# Varying a minibinder against a Clostridium LysR regulator

The target is a LysR family transcriptional regulator from an unclassified Clostridium, possibly just one domain of it.

Target sequence: MIFVFWLVTANIRWNGEQQKEDFNGIKQLEYFMVACEKGSFNQAAECLYTSQPNVSKVIGMLEQELGRALFERTSRGLRVTPYGETVREYAHNILNHVSLINSLAEDTQERKFTVSTYRAT

Starting binder: PKSMEKVKKLFLDKLEKIQEEFGVPVTESLLRAFDKIFDDAMKKNGDNVDEEIFEEIGDSFVDVAIKYGSFSLFLIVLSITVEVFEKVFLPNQ

A model of the two together, with the target as the first chain:
């Protein structure tokens, strides 16, 4: 299955044309999904084996690229905005299809891409 | 090989649905850009699409998103392209 490489190359092309140094839009979506699930950037950082400043940076970059806030701070902590819920649905869809395609690529013995974003369970 | 007409219909139906759900305006010029991609592919390949032809079409979808500089459009293009690939080339269900 060569289509798994299409996803990787598409993300690289986007980052290169938009002058981004860190390519991985799939990784940005993973960070977002875990932050939604945990309701806390600190807890998301623990789950992702990274630092809270890195999670905050990745989410901030994603918000800047989308032009809308994905989270808001409330008296009860971090909350996903209405726009963030819409992005969450797209992120979920993309990550699920990537996982399925990777599974089929492993069956064809050509393993060109690994989606590390889904090990968090 | 699969039918290019079926791929085109599936892509455009999903694009219309996402426009309604996401609230992102899909302009007439954007629809024409996508329509031209399918027309050009049909001129080159007929009604025939395999995985390699579909990847070329997908690259052209990404070109549109890059030209417009819209990350929202890029996410939409990725979501639809992956979903259409699964439905057309990974029957499986």
């Amino acid at each position: 299955m060569i289509f798994v490489f299409w996803l990787v190359t598409a993300n690289i092309r986007w980052n290169g044309e938009q002058q981004k140094e860190d390519f991985n839009g799939i990784k940005q979506l993973e960070y977002f999904m875990v932050a939604c699930e945990k309701g806390s950037f600190n807890q998301a950082a623990e789950c992702l084996y990274t630092s809270q400043p890195n999670v905050s940076k990745v989410i901030g970059m994603l918000e800047q690229e989308l032009g809308r806030a994905l989270f808001e701070r409330t008296s009860r902590g971090l909350r996903v905005t209405p726009y963030g819920e819409t992005v969450r649905e797209y992120a979920h869809n993309i990550l699920n299809h990537v996982s399925l395609i990777n599974s089929l690529a492993e069956d064809t013995q050509e393993r060109k891409f690994t989606v590390s974003t889904y090990r968090a369970t | 090989p699969k039918s290019m007409e079926k791929v085109k219909k599936l892509f455009l139906d999903k694009l219309e649905k996402i426009q309604e759900e996401f609230g992102v305006p899909v302009t007439e010029s954007l629809l024409r850009a996508f329509d031209k991609i399918f027309d050009d592919a049909m001129k080159k390949n007929g009604d025939n699409v395999d995985e390699e032809i579909f990847e070329e079409i997908g690259d052209s979808f990404v070109d549109v998103a890059i030209k417009y500089g819209s990350f929202s459009l890029f996410l939409i293009v990725l979501s639809i392209t992956v979903e259409v690939f699964e439905k057309v080339f990974l029957p499986n269900q």

Structures and outcomes here are all computed, so a prediction rather than an assay settles each comparison.

## E51L and E83R

What happens when binder helices 3 and 4 each give up a glutamate?

Result: Predicted binding is essentially unchanged. Neither design docks convincingly, and the starting binder remains the incumbent, the best so far.

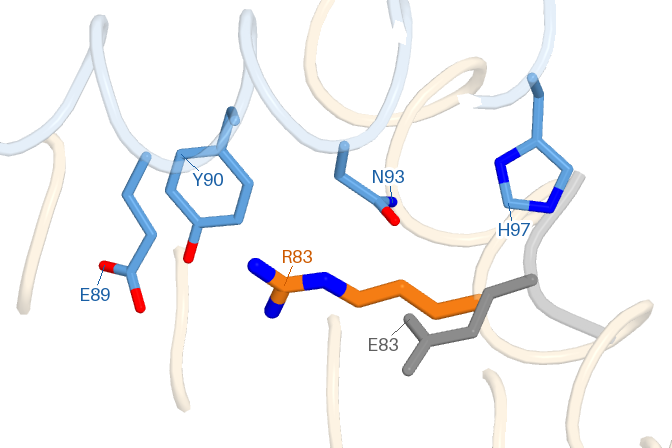
E83R near target Glu89, Tyr90, Asn93 and His97, with the old side chain gray, the new orange and target residues blue. Each close-up shows one of several predicted models, with close polar atoms joined by dashes; only those that persist from model to model count as bonds in the text.

## E55V and L90I

How do β-branched residues fare in binder helix 3 and the tail?

Result: The variant ties with the incumbent in silico. Its placement is just as uncertain, and it is set aside.

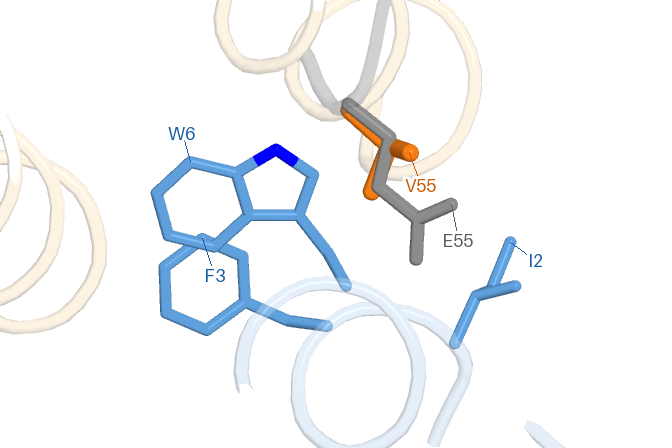
E55V with target Ile2, Phe3 and Trp6.

## E55D and F71L

What about a shorter acid in helix 3 and an aliphatic residue in helix 4?

Result: The score scarcely moves. No reliable complex emerges, so the incumbent stays.

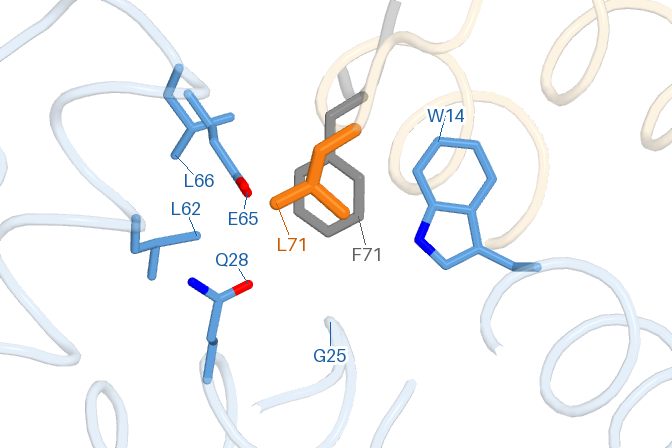
F71L with target Trp14, Leu62, Glu65 and Leu66.

## I18K and L90V

What follows from a lysine in helix 1 and a smaller tail residue?

Result: Expected binding is similar, and neither replacement is kept. A pose does appear, with binder Lys18 against target Tyr90 and binder Val90 making no lasting contact.

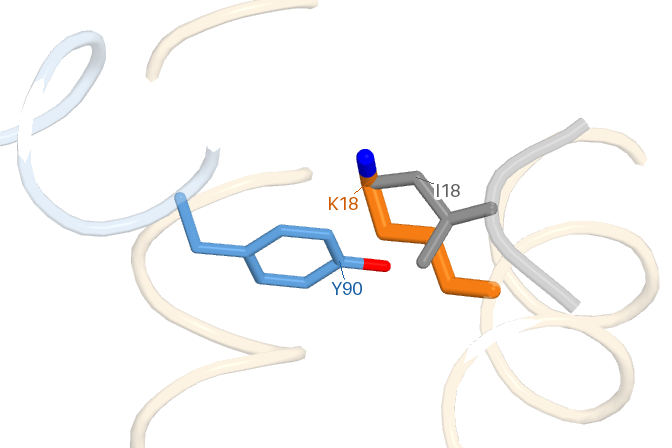
I18K with target Tyr90.

## F71D and F85I

How does helix 4 respond to exchanging two aromatic rings?

Result: Predicted binding is weaker, and the variant is dropped. Burying an aspartate is generally costly, but without a credible pose the cause remains open.

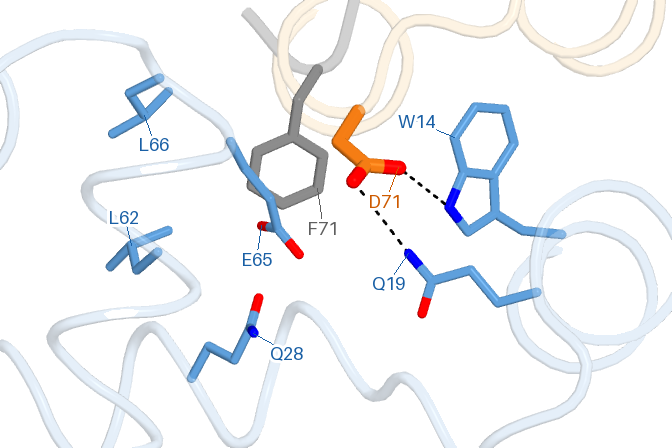
F71D with target Trp14, Leu62, Glu65 and Leu66.

## E55R and E86Q

What if one binder glutamate turns positive and another neutral?

Result: The variant performs like the incumbent in silico and is not retained. Binder Arg55 lies against target Ile2 and Trp6, and binder Gln86 packs and hydrogen-bonds with target His97, to no net advantage.

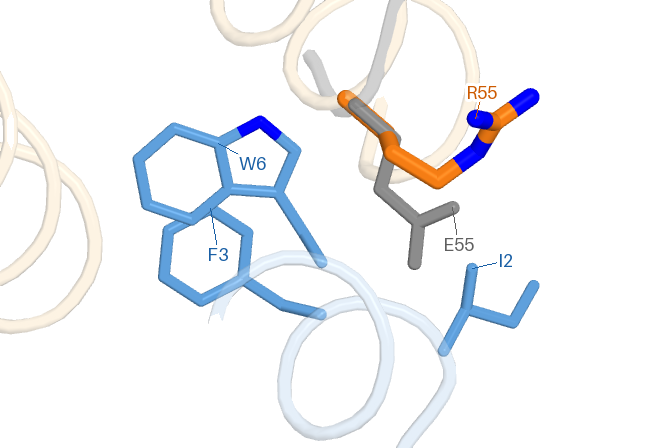
E55R with target Ile2, Phe3 and Trp6.

## D59Y and E83H

How do rings compare with acids in helices 3 and 4?

Result: The score shows no real difference. The binder still has no settled position, and the incumbent stands.

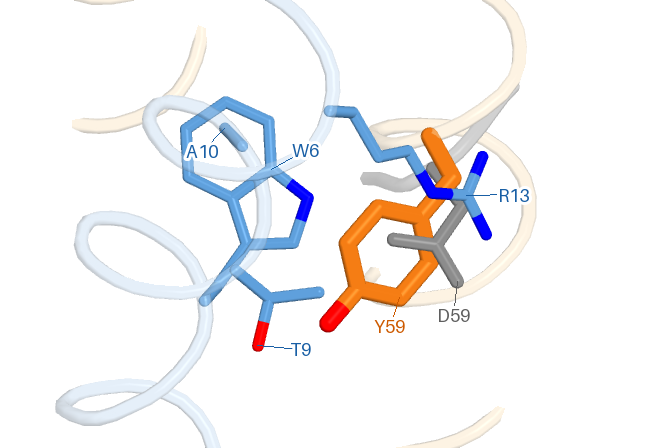
D59Y with target Trp6, Thr9, Ala10 and Arg13.

## L75M and E83R

What does Arg83 do alongside a flexible methionine in binder helix 4?

Result: Predicted binding holds level, so both replacements are left behind. Binder Met75 reaches target Leu29 and binder Arg83 meets target Asn93, but these contacts bring no clear gain.

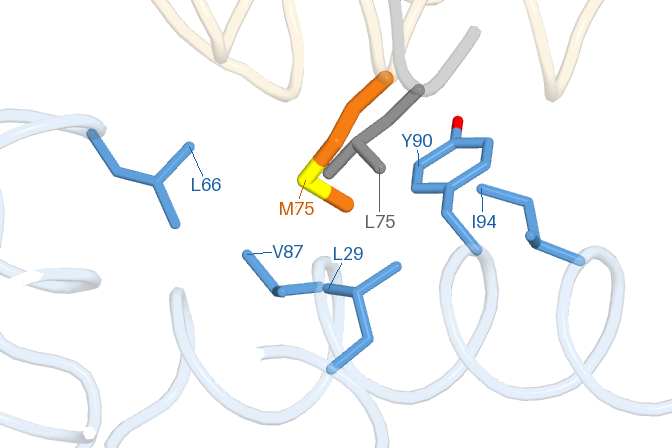
L75M with target Leu29, Leu66 and Ile94.

## F54Y and L75R

How do a hydroxyl in helix 3 and a charge in helix 4 affect matters?

Result: The variant underperforms in silico and is discarded. Neither design offers a dependable pose to explain why.

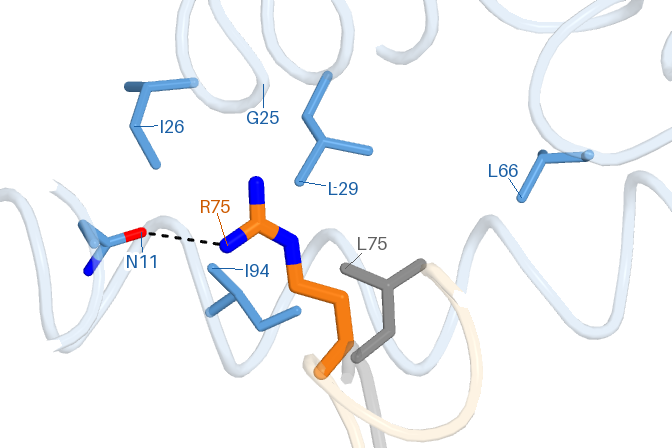
L75R with target Ile26, Leu29, Leu66 and Ile94.

## D59S and E83T

What if two binder acids become small alcohols?

Result: The variant is expected to bind about as well as the incumbent, still the starting design. Binder Ser59 forms a backbone hydrogen bond with target Arg13, and binder Thr83 hydrogen-bonds to target Asn93.

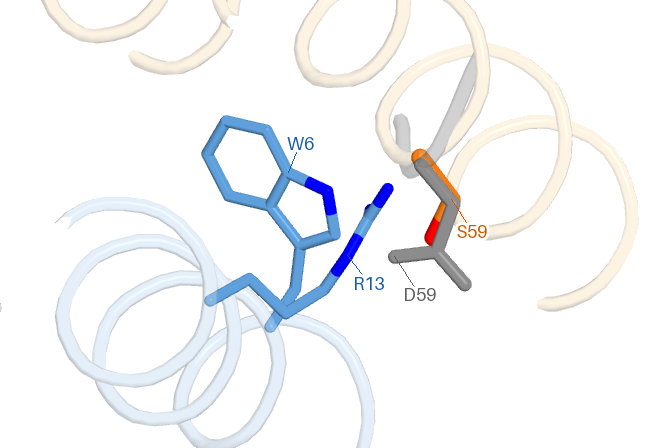
D59S with target Trp6 and Arg13.

## S72P and T81M

What comes of making two small polar residues in helix 4 nonpolar?

Result: Predicted binding is stronger, and this variant becomes the incumbent. The previously unplaced binder now docks, its Pro72 against target Leu66 and its Met81 against target Phe3 and Trp6.

Methionine can mold itself to aromatic rings, and proline is often tolerated near a helix's start. Hydrophobic contact at two separate spots plausibly anchors the helix, though the replacements' shares cannot be separated.

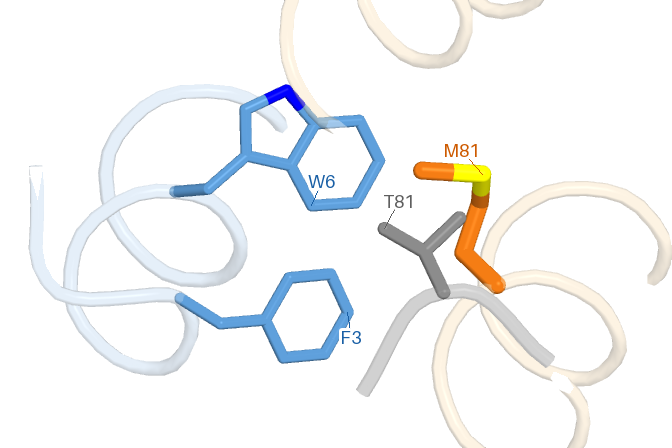
T81M with target Phe3 and Trp6.

## F22Y and D63H

How does the binder take a hydroxyl in helix 1 and a histidine in helix 3?

Result: The variant is far inferior by the score and is rejected. In the incumbent, binder Phe22 rests on target Tyr83 and Tyr90, and binder Asp63 forms a salt bridge with target Arg13. The variant has no trustworthy pose. Histidine cannot supply the negative charge, and the hydroxyl may crowd its neighbors; either could matter.

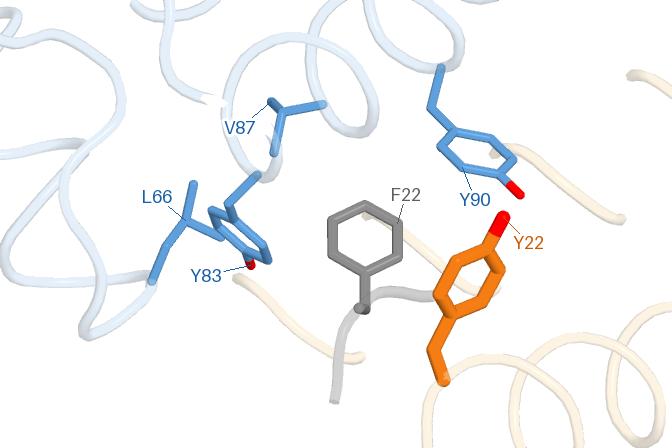
F22Y laid onto the earlier design's pose, with target Tyr83, Val87 and Tyr90.

## L75H and L90H

Can histidine stand in for leucine in helix 4 and the tail?

Result: Predicted binding is much weaker, so the leucines stay. Binder Leu75 only grazes target Leu29, Leu66 and Ile94, and binder Leu90 has no consistent partner, yet the variant no longer docks reliably. Such light contacts explain little, although a polar ring may suit that greasy patch poorly.

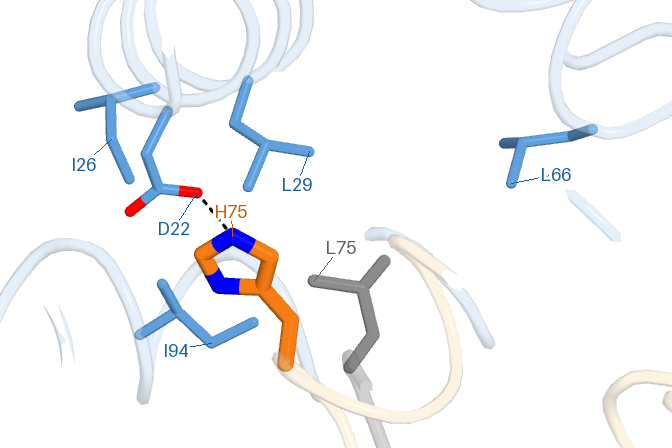
L75H with target Leu29, Leu66 and Ile94.

## E55Y and D63P

What do tyrosine and proline do in place of two helix 3 acids?

Result: The variant underperforms badly in silico and is abandoned. The incumbent's Glu55 packs and hydrogen-bonds among target Met1, Phe3 and Trp6, while its Asp63 pairs with target Arg13. The variant's placement is uncertain. Proline removes that charge and may distort the helix, though the bulky tyrosine could also contribute.

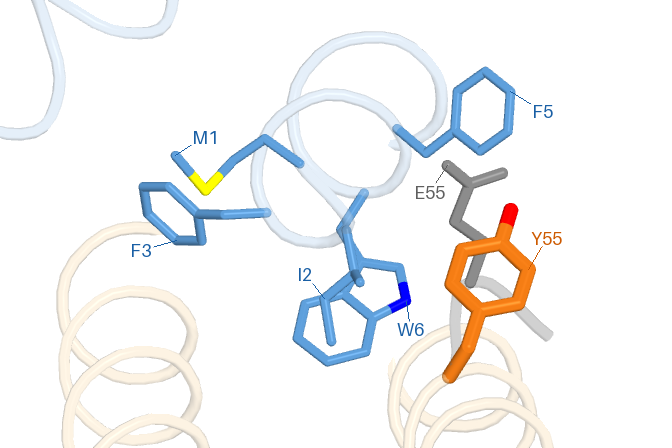
E55Y with target Met1, Phe3 and Trp6.

## F74I and E86L

How does helix 4 fare with two more aliphatic side chains?

Result: The variant is expected to be a weaker binder, and the incumbent remains. Its Phe74 lies against target Ala10 and Trp14, and its Glu86 packs and hydrogen-bonds with target His97; the variant lacks a convincing pose. Isoleucine may cover the tryptophan less well, and leucine's side chain cannot hydrogen-bond.

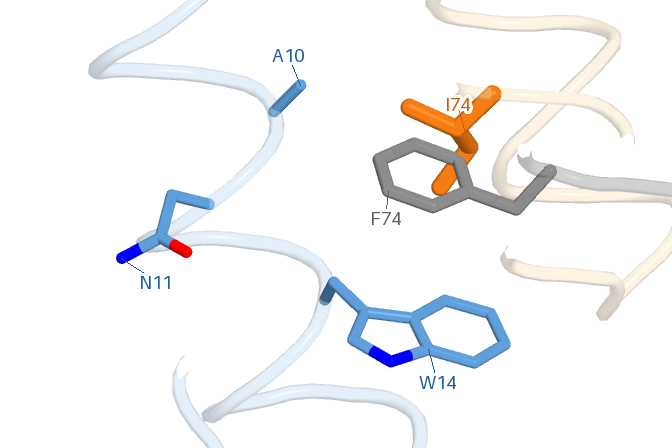
F74I with target Ala10, Asn11 and Trp14.

## F71Y and S79I

What if a hydroxyl is added at one helix 4 position and removed at another?

Result: The variant outperforms the incumbent in silico and takes its place. Like Phe71, binder Tyr71 touches target Trp14, Leu62 and Glu65, but it trades Gly25 for Leu66. Binder Ile79 meets target Tyr90 as serine did, presumably with more nonpolar surface.

Elsewhere, binder Asp59 gains a backbone hydrogen bond with target Arg13 and binder Glu86 bonds to target Asn93, while binder Leu78 leaves target Ile94. The benefit may be spread across these changes.

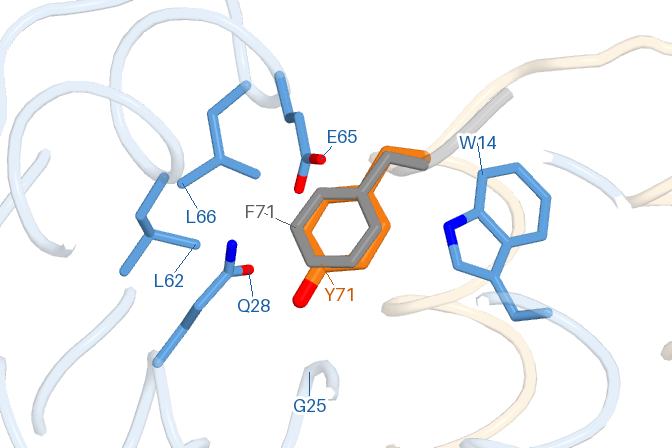
F71Y with target Trp14, Leu62, Glu65 and Leu66.

## F22L and F85N

How do leucine in helix 1 and asparagine in helix 4 compare with phenylalanine?

Result: Predicted binding is much stronger, making this the new incumbent. Binder Phe22 touched target Val87 and Tyr90; Leu22 sits against target Tyr83 and Tyr90 and adds a backbone hydrogen bond with Tyr83. Binder Asn85 keeps its predecessor's contact with target Phe3.

Binder Tyr71 also gains a hydrogen bond to the backbone of target Gly25, and binder Leu78 reaches target Ile26. Smaller side chains may let the binder seat more snugly, but neither replacement is tested alone.

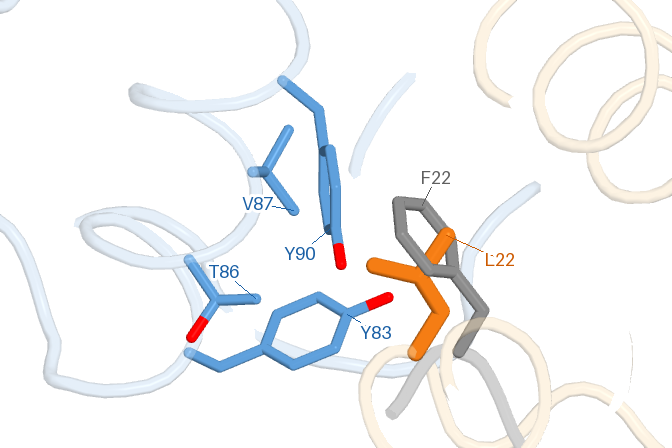
F22L with target Tyr83, Thr86, Val87 and Tyr90.

## E21D and E55A

What happens when glutamates in helices 1 and 3 are shortened?

Result: The two designs are comparable by the score, so the incumbent stays. Binder Asp21 preserves the hydrogen bond to target Tyr90 and adds packing there and on Thr86. Binder Ala55 retains both the packing and the backbone hydrogen bond with target Trp6, suggesting that the acid is dispensable.

Elsewhere, binder Glu51 gains target Ile2, while binder Leu22 and Val82 lose packing on target Tyr83 and Leu7, respectively.

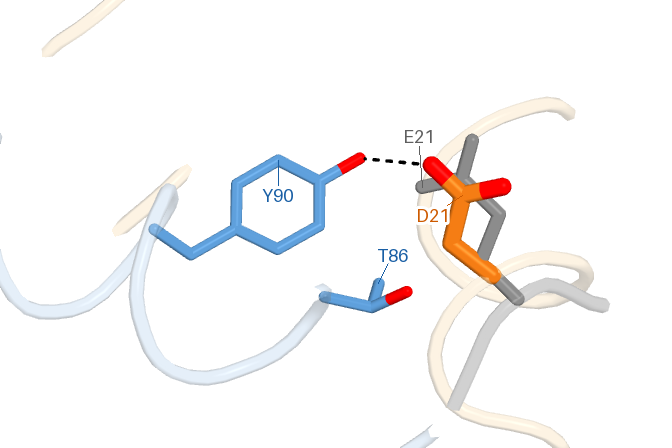
E21D with target Thr86 and Tyr90.

## What the target wants

The best design carries S72P, T81M, F71Y, S79I, F22L and F85N. Its modelled interface is confident, and its predicted binding is far stronger than the starting design's.

Final binder: PKSMEKVKKLFLDKLEKIQEELGVPVTESLLRAFDKIFDDAMKKNGDNVDEEIFEEIGDSFVDVAIKYGSYPLFLIVLIIMVEVNEKVFLPNQ

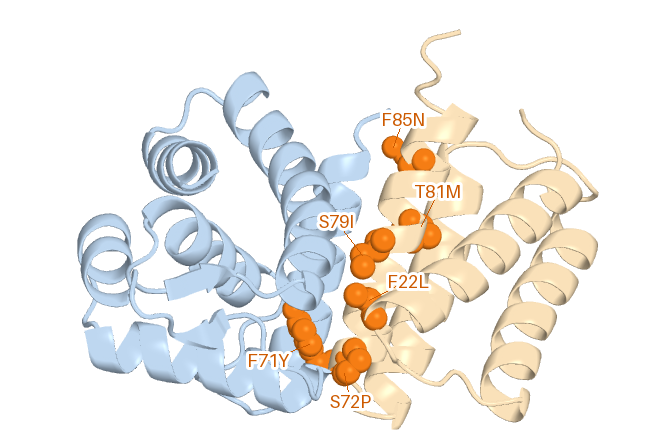
The final complex, with the target pale blue, the binder pale orange and side chains that differ from the start as orange spheres.

The predictions favor a largely nonpolar face on binder helix 4. Its Tyr71 and Phe74 set rings against target Trp14, while Pro72, Leu75 and Leu78 meet target Leu66, Leu29 and Ile26, respectively. Binder Met81 and Val82, with Phe54 from helix 3, cover the patch around target Phe3, where a small polar residue suffices at binder position 85. Target Tyr90 takes aliphatic side chains from binder positions 18, 22 and 79.

Polar contacts complete the modelled interface. Binder Asp59 and Asp63 form salt bridges with target Arg13, flanked by binder Val62 and Ile66. An acid at binder position 21 hydrogen-bonds to target Tyr90, and binder Glu86 engages target Asn93 and His97. Binder position 55 accepts either glutamate or alanine beside target Trp6.

Because replacements come in pairs, the cautions are tentative. The predictions disfavor binder variants that lose Asp63, put arginine or histidine at 75, place aspartate at 71, add a hydroxyl to the ring at 22, or give up Phe74 and Glu86 together.